# Shaping an antibody Fv against a Bacillus WYL domain protein

The target was a WYL domain-containing protein from an unclassified Bacillus, possibly just one domain of it. The site of interest spanned beta strands, adjoining loops and part of a helix, mixing charged, polar and hydrophobic side chains.

Target sequence: MNSTLLRSLKEDSLLEIIYLSEKGQVSQRRIQVLDLTEEYVRAYCFLRKTNRTFKISNILSCRISSQRYKYSG

Starting Fv: VH: EVQLVESGGALVQPGRSLRLSCAASGFTSSRNIMHWVRQAPGKGLEWVSGIDEGIEWIGYADSVKGRFTISRDNAKNSLYLQVNSLRAEDTALYYCVKTSVEASESSLSYQIRAYWGQGTLVTVSS VL: DIVMTQFPLSLPVTPGEPASISCRSSQSYVDDDDFSTVDWYLQKPGQSPQLLIYLLSKRASGVPDRFSGSGSGTDFTLKISRVEAEDVGVYYCMQDLGIWTFGQGTRLEIK

Co-folded model of the target and the binder:
């Protein structure tokens, strides 16, 4: 888990995760990792179109996408 | 040595415009987000705007939406804030802020770093 | 909108004694996403703010281990185990949701 998150950050690549919220809701997120500790990920969440903090223990799965997501705002 | 130097602050009348600049130097290329944060005299910190490195996200505080425009020039390592239709409540010291995730060579781990300039003063008074 | 409220606003401390600063967010969820971390900044007199603690409890580079952060839900705490004269200044909690929301600040002073 942490090695995939670190690699996504280092390579500036998108990450696809399955996330379990504290309310028990499971969702798929496409994220751009911004900050990382051993417990938390701060990332831009494309579903919410804003930065969110993800608890690493609640990330049920993750994988790196080869696509880079870019657009002008 | 990493440095952020703001400029462009001035004493102006309400309704006028300024362009604030921030020149960044002394850091390696890394993923970063840049922000403007302001502090009115004797008051606390207020976030104004932010922009990511790829210019894929831009955010504004509600108090400045429609009046302020953030931009960056990555080739020049520069951040800008166009401040239009200035009001007395915009009087503040404006800080340039850069946050980045940087590798720690000694521990093979990552560390968050936040760099702040010294600020440029905007005074809006009639 | 998120509001960050700090307590106390003014904190006089005798050197060598512990200090504790509280921060409360007005809500712990946005769009059913939980967020239960803060960052802490110190602004020493005449200086720009400096990052102390990020993502709840991680100390920034160069920050002494007498500083610690904790919390959950909407309630967060910064602790200084033994206050030193160099610790004077204004402490801010902040949440980063893309936009940044700062608390109003806690002024720590030596009495």
């Amino acid at each position: 888990m942490n090695s995939t998150l670190l690699r996504s950050l280092k390579e500036d690549s998108l990450l696809e995760i399955i996330y379990l919220s504290e309310k028990g809701q499971v969702s798929q997120r496409r994220i751009q990792v911004l900050d990382l500790t051993e417990e938390y990920v701060r990332a831009y969440c494309f579903l919410r179109k804003t930065n969110r903090t993800f608890k690493i223990s609640n990330i049920l799965s993750c994988r790196i996408s080869s696509q880079r997501y870019k657009y002008s705002g | 040595e990493v440095q952020l130097v703001e400029s462009g602050g001035a004493l102006v009348q309400p309704g006028r415009s300024l362009r604030l600049s921030c020149a960044a130097s002394g850091f390696t290329s890394s993923r970063n987000i840049m922000h403007w944060v302001r502090q009115a005299p004797g008051k606390g910190l207020e976030w104004v705007s932010g922009i990511d490195e790829g210019i894929e996200w831009i955010g504004y505080a509600d108090s400045v939406k429609g009046r302020f425009t953030i931009s960056r020039d990555n080739a020049k390592n520069s951040l800008y804030l166009q401040v239009n239709s200035l009001r007395a409540e915009d009087t503040a010291l404006y800080y340039c802020v850069k946050t980045s995730v940087e590798a720690s060579e000694s521990s093979l781990s990552y560390q968050i770093r936040a760099y702040w300039g010294q600020g440029t003063l905007v005074t809006v008074s009639s | 909108d998120i509001v960050m409220t700090q307590f106390p606003l003014s904190l006089p401390v005798t050197p060598g004694e512990p200090a504790s600063i509280s921060c409360r967010s007005s809500q712990s969820y946005v769009d059913d996403d939980d967020f239960s971390t803060v960052d802490w900044y110190l602004q020493k007199p005449g200086q720009s703010p400096q990052l102390l603690i990020y993502l709840l409890s991680k100390r920034a580079s160069g920050v002494p281990d007498r500083f610690s952060g904790s919390g959950s839900g909407t309630d967060f705490t910064l602790k200084i185990s033994r206050v030193e004269a160099e610790d004077v200044g204004v402490y801010y909690c902040m949440q980063d949701l893309g936009i940044w929301t700062f608390g109003q600040g806690t002024r720590l002073e030596i009495k």

All structures and binding effects described here were predicted by computation, and none was measured in a laboratory. Binder residues are labelled VH or VL and numbered sequentially along each chain, without an antibody numbering scheme. Each candidate was built on the current lead, the best design up to that point, and compared with it.

## The light chain loops CDR-L2 and CDR-L1

With VL Leu55Tyr, the binder was predicted to grip the target less well. The substitution exchanged a branched aliphatic side chain in CDR-L2 for a larger aromatic ring with a hydroxyl. Neither the starting Fv nor this candidate could be placed reliably on the target, so no contact could explain the result.

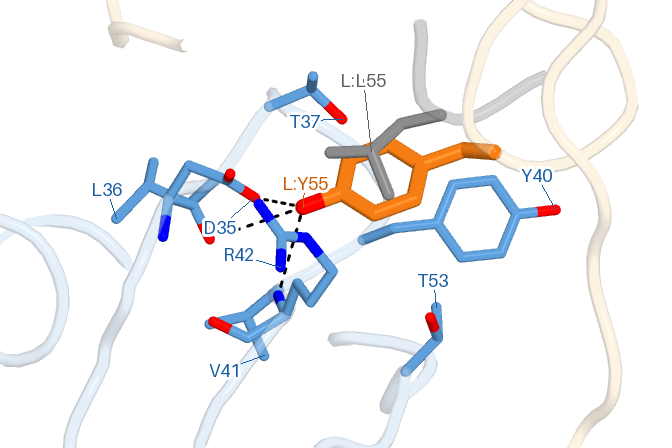
VL Leu55Tyr near target Asp35, Thr37, Tyr40 and Arg42, with the old side chain gray, the new one orange and target residues blue. Only one of the repeated predictions is pictured each time, with dashes for its possible hydrogen bonds; the text goes by what most predictions agree on, which may be fewer bonds.

When VL Leu55Arg was introduced instead, modelled binding was weakened. Arginine brought a long, flexible, positively charged side chain, and the placement remained uncertain. Both replacements were larger and more polar than leucine, which suggested a preference for its size or greasiness.

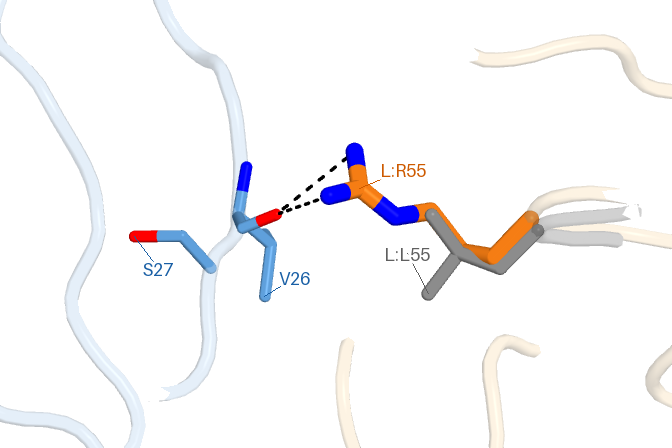
VL Leu55Arg near target Val26 and Ser27, with the old binder laid onto the new pose.

For VL Thr37Gly, the computed call was worse. Glycine removed a side chain from CDR-L1 and may have loosened the loop, although there was again no dependable structure to check. The starting Fv remained the current lead.

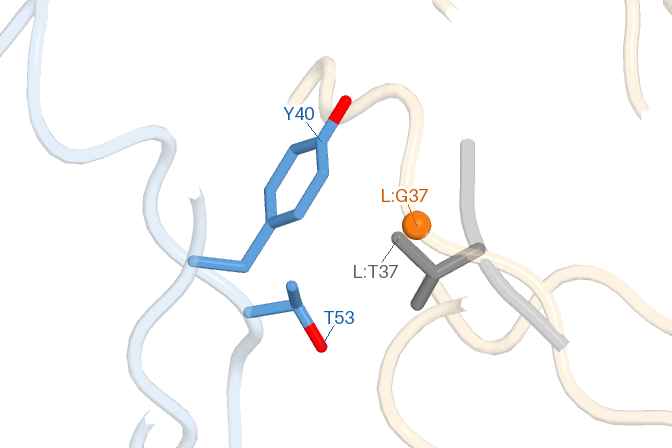
VL Thr37Gly near target Tyr40 and Thr53.

For VL Asp34Thr, the model expected binding to rise. The complex now had a credible pose, in which the new CDR-L1 threonine rested against target Thr53. Threonine lacks aspartate's charge, offers a methyl group for packing and favors an extended backbone, any of which could have helped beside a target strand. This candidate became the current lead.

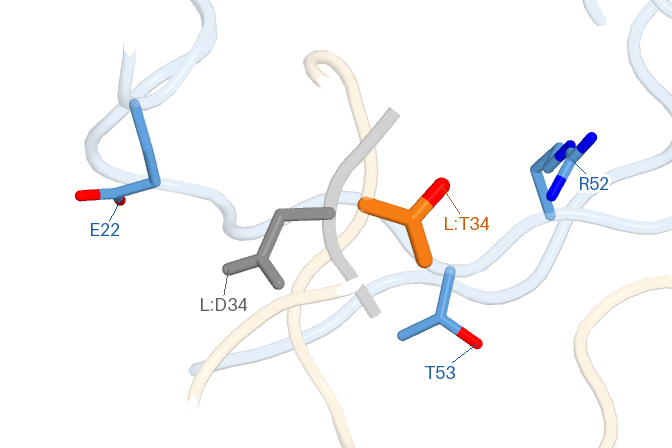
VL Asp34Thr near target Glu22, Arg52 and Thr53.

## Hydrophobic side chains in CDR-H2, CDR-L1 and CDR-H3

With VH Ile55Val, the predicted grip was about the same. Neither side chain made a lasting contact with the target from this CDR-H2 position, so removing a carbon apparently cost nothing in this pose. Isoleucine was retained.

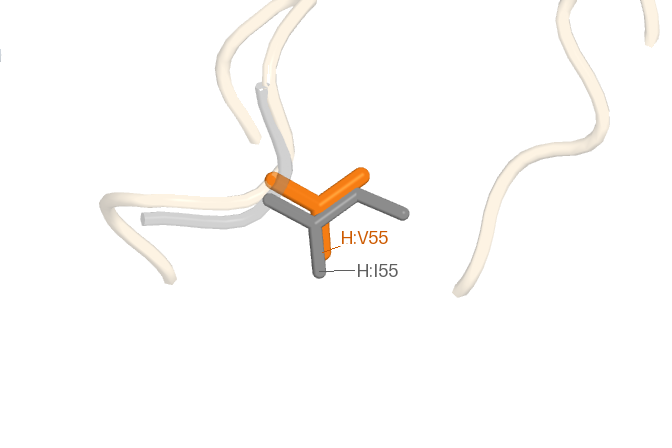
VH Ile55Val, with no target residue close enough to be drawn.

When VL Phe35Val was introduced into the current lead, computed binding was left essentially unchanged. The CDR-L1 phenylalanine had lain against target Glu22, Tyr40 and Lys55, whereas valine found no consistent partner. Elsewhere, VH Arg31 traded packing on target Tyr44 for a hydrogen bond to the backbone of target Val33, and VH Ile33 left target Asn51. The ring seemed dispensable despite its contacts, but the substitution was not carried forward from this candidate.

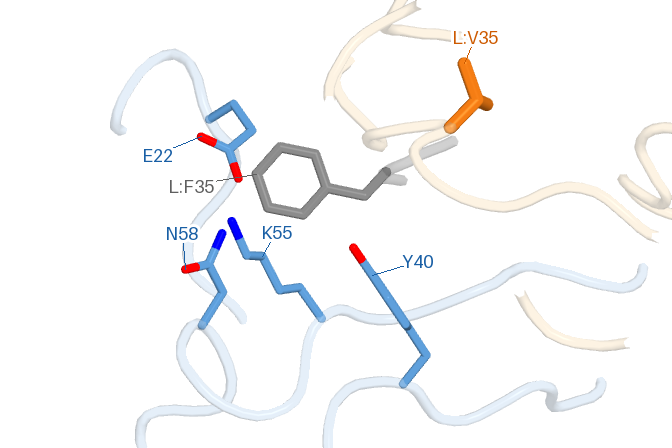
VL Phe35Val near target Glu22, Tyr40, Lys55 and Asn58.

For VH Ile112Tyr, the computed call was far better. Isoleucine in CDR-H3 had packed against target Leu34 and Arg42. Tyrosine kept both partners and added target Asp35, through packing and a backbone hydrogen bond. VL Lys58 also gained a hydrogen bond to the backbone of target Leu36, while VH Arg31 lost touch with target Tyr71, as did VH Tyr110 with target Leu9. A broad ring with a polar tip plausibly suited this partly greasy, partly charged patch. The candidate became the current lead.

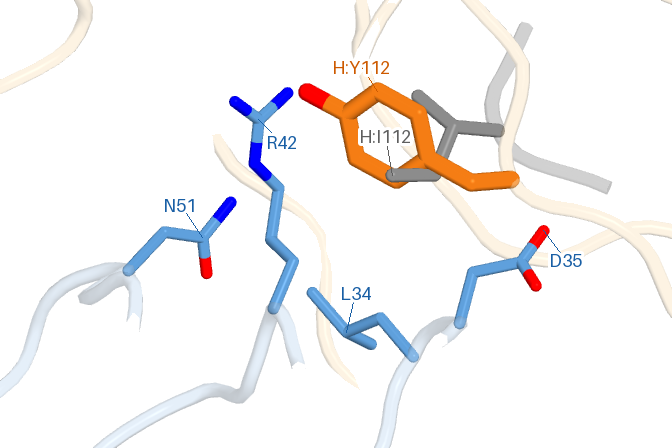
VH Ile112Tyr near target Leu34, Asp35, Arg42 and Asn51.

## Where the light chain met the target's strands

For VL Asp33Trp + VL Leu56Trp, the model expected binding to fall sharply. VL Asp33 in CDR-L1 had formed salt bridges with target Arg29, Arg48 and Arg52, while VL Leu56 in CDR-L2 had only grazed target Tyr40. With the tryptophans, no reliable pose remained. Removing a negative charge from an arginine cluster was a likely cause, but added bulk at either position could also have mattered, and neither substitution was tried alone.

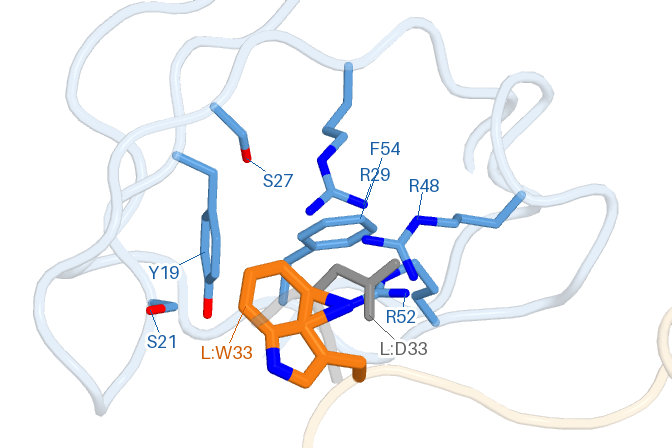
VL Asp33Trp near target Ser21, Arg29, Arg48 and Arg52.

With VL Phe35Tyr, the binder was predicted to hold the target about as well as before. Tyrosine preserved the packing against target Glu22, Tyr40 and Lys55 and the backbone-to-backbone hydrogen bond with target Thr53, and it added hydrogen bonds to target Glu22 and Asn58. Among the changes elsewhere, VH Arg31 gained a salt bridge with target Asp12 but lost its hydrogen bond to target Tyr44, and VH Tyr112 lost its backbone bond to target Asp35. Gains and losses may have cancelled, especially since exposed polar groups must give up water to pair with each other. The current lead stood.

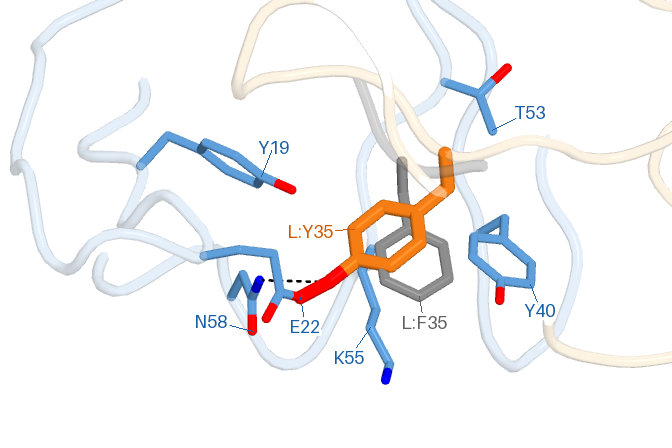
VL Phe35Tyr near target Glu22, Tyr40, Thr53, Lys55 and Asn58.

When VL Thr37Phe was introduced, modelled binding was greatly weakened. Threonine had sat against target Tyr40, and with phenylalanine the Fv could no longer be placed with confidence. The ring was probably too large. Together with the earlier glycine result, this suggested that the position needed a side chain, but a compact one.

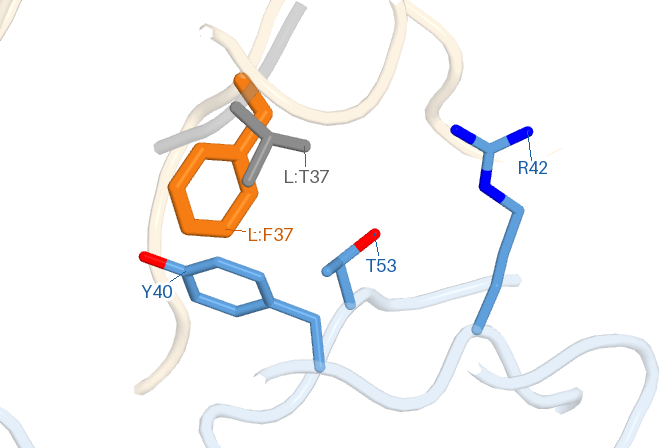
VL Thr37Phe near target Tyr40, Arg42 and Thr53.

For VL Leu55Val, the computed call was far worse. Leucine had nestled among target Asp35, Leu36, Thr37 and Arg42, and the valine candidate had no trustworthy pose. Valine is also hydrophobic, but it is shorter and branches nearer the backbone. Since tyrosine and arginine had fared worse in the starting Fv, leucine's particular reach and shape seemed to matter, and it stayed.

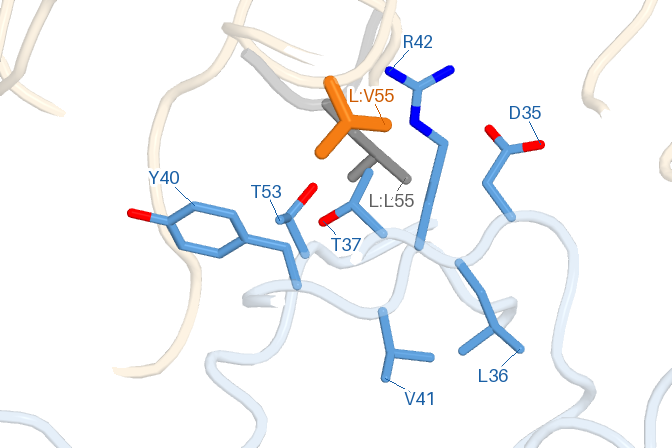
VL Leu55Val near target Asp35, Leu36, Thr37 and Arg42.

## CDR-H2 together with CDR-L1 and CDR-H3

For VH Gly54Leu + VL Phe35Val, the model expected binding to rise steeply. The CDR-H2 glycine had made no stable contact, whereas leucine reached target Asp12 and Gln32. VL Val35 gave up target Glu22 and Lys55, packed against target Tyr40 and Thr53, and kept the backbone hydrogen bond with the latter.

The pose shifted, bringing VH Ile55 onto target Gln32 and Tyr44. VH Arg31 left target Tyr44 to bond with the backbone of target Val33, and VH Ile33 lost contact with target Thr50. Added bulk on VH and reduced bulk on VL may together have let the Fv settle differently. Valine alone had been neutral, but in an earlier lead, so the gain could not be assigned to either substitution. Both were carried into the current lead.

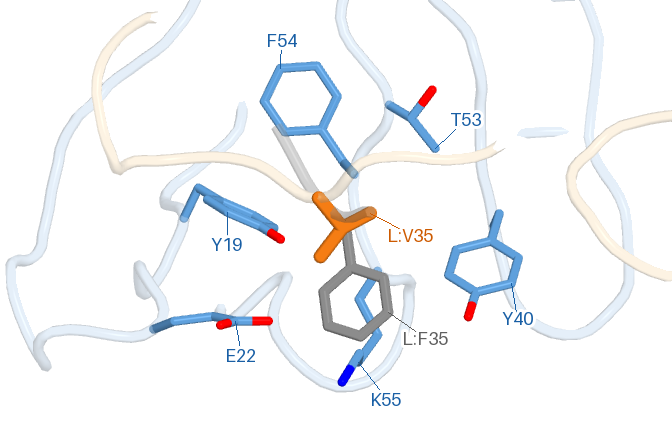
VL Phe35Val near target Glu22, Tyr40, Thr53 and Lys55.

With VH Glu53Asp + VH Ile55Val, the predicted grip was far worse. VH Glu53 had lacked a regular partner, and aspartate merely brushed target Tyr69. VH Ile55 had packed against target Gln32, Tyr44 and Phe46, none of which valine held. The pose moved, separating VH Leu54 from target Asp12 and Gln32 and breaking the bond from VH Arg31 to target Val33. New contacts, including a hydrogen bond from VH Asp52 to target Tyr44, apparently did not compensate, and the pair was set aside.

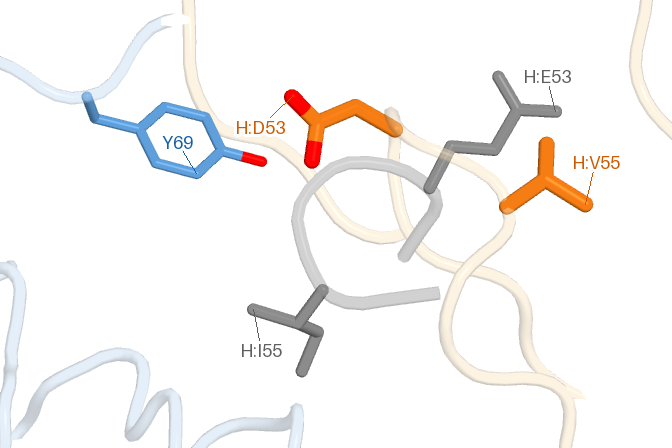
VH Glu53Asp + VH Ile55Val with target Tyr69, the old binder laid onto the new pose.

When VH Ile55Val + VH Leu108Asn was introduced into the current lead, computed binding was severely weakened. VH position 108, in CDR-H3, had no persistent target contact as either leucine or asparagine. Valine again lost isoleucine's packing, the Fv shifted, and VH Leu54 came away from its partners, while VH Val101 left target Leu9. Suspicion fell on the valine shared with the previous candidate, though paired substitutions could not settle the matter.

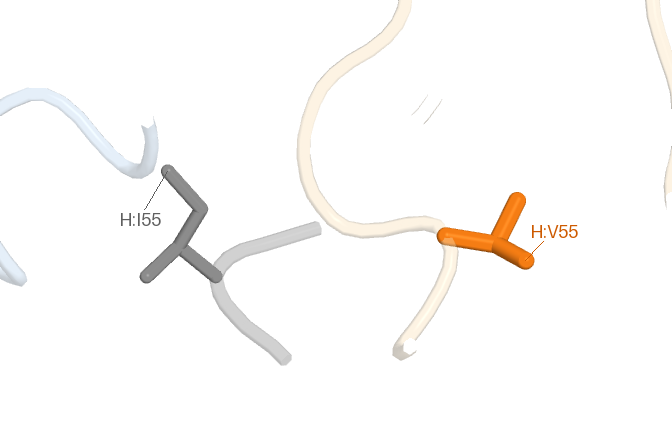
VH Ile55Val, with the old binder laid onto the new pose and no target residue near enough to be drawn.

For VH Leu108Asn alone, the computed call was no real difference. Neither residue engaged the target steadily, which probably explained why a polar amide could stand in for a hydrophobic side chain. The current lead kept its leucine.

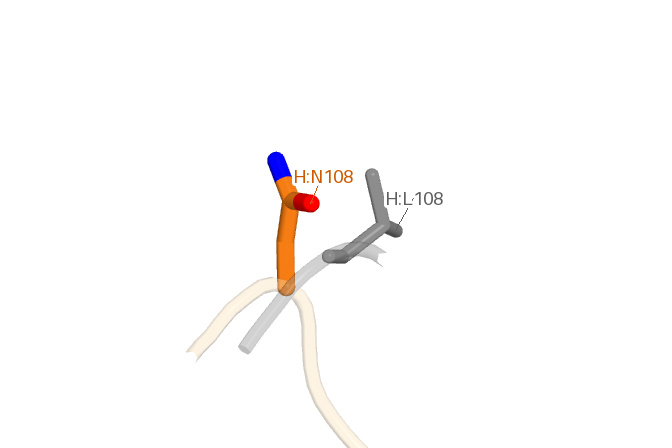
VH Leu108Asn, with no target residue within drawing distance.

For VH Ile55Val alone, the model expected binding to fall a long way. Packing against target Gln32, Tyr44 and Phe46 disappeared, VH Leu54 disengaged, and VH Arg31 lost its bond to target Val33. The shifted pose offered other contacts, including a salt bridge from VH Glu56 to target Lys49, but these evidently fell short.

Valine was therefore enough by itself to cause a large predicted loss, and it was not kept. The same substitution had been neutral when VH Ile55 had no firm contact. Once that residue lay against the target's aromatic rings, its extra carbon appeared to help seat the whole loop. A position's tolerance thus had to be judged afresh after the pose changed.

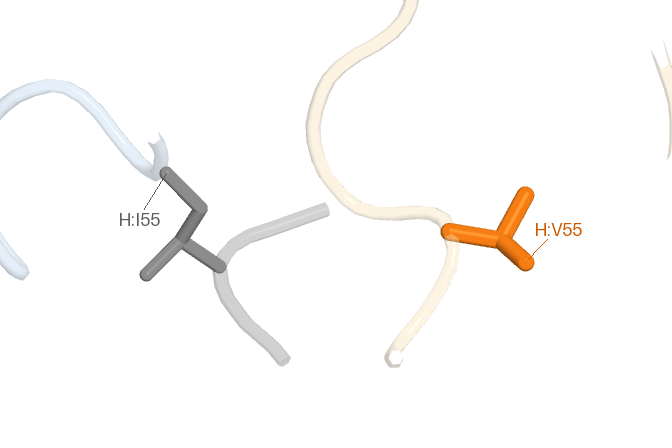
VH Ile55Val, with the old binder overlaid on the new pose and no target residue close enough to appear.

## The whole interface

The best design carried VH Gly54Leu + VH Ile112Tyr + VL Asp34Thr + VL Phe35Val. It was predicted to bind far better than the starting Fv, with a confidently modelled interface.

Final Fv: VH: EVQLVESGGALVQPGRSLRLSCAASGFTSSRNIMHWVRQAPGKGLEWVSGIDELIEWIGYADSVKGRFTISRDNAKNSLYLQVNSLRAEDTALYYCVKTSVEASESSLSYQYRAYWGQGTLVTVSS VL: DIVMTQFPLSLPVTPGEPASISCRSSQSYVDDDTVSTVDWYLQKPGQSPQLLIYLLSKRASGVPDRFSGSGSGTDFTLKISRVEAEDVGVYYCMQDLGIWTFGQGTRLEIK

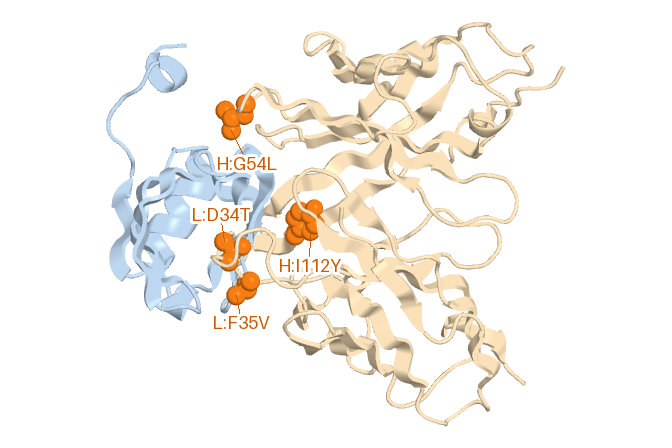
The final complex, with the target pale blue, the binder pale orange and side chains that differ from the start as orange spheres.

On the light chain, the predictions favored acidic residues facing the target's arginines: VL Asp33 paired with target Arg29, while VL Asp39 and VL Asp96, neither of which was varied, paired with target Arg42. They also favored compact side chains in CDR-L1, with VL Thr34 ending up against target Arg52 and Phe54, and VL Thr37 against target Thr53. VL position 35 accepted valine or an aromatic ring and could bond to target Thr53 through its backbone. VL position 55 did best with leucine, fitted among target Asp35, Leu36, Thr37, Tyr40 and Arg42.

On the heavy chain, the predictions favored VH Tyr112 beside target Asp35, and the aliphatic pair VH Leu54 and VH Ile55, modelled alongside VL Val35, across target Asp12, Gln32, Tyr44 and Phe46. The unchanged VH Val101 and VH Tyr110 covered the target's helix. The changes to avoid, as predicted, were tyrosine, arginine or valine in place of VL Leu55, glycine or phenylalanine in place of VL Thr37, paired tryptophans at VL positions 33 and 56, and shortening VH Ile55 once it lay against the target.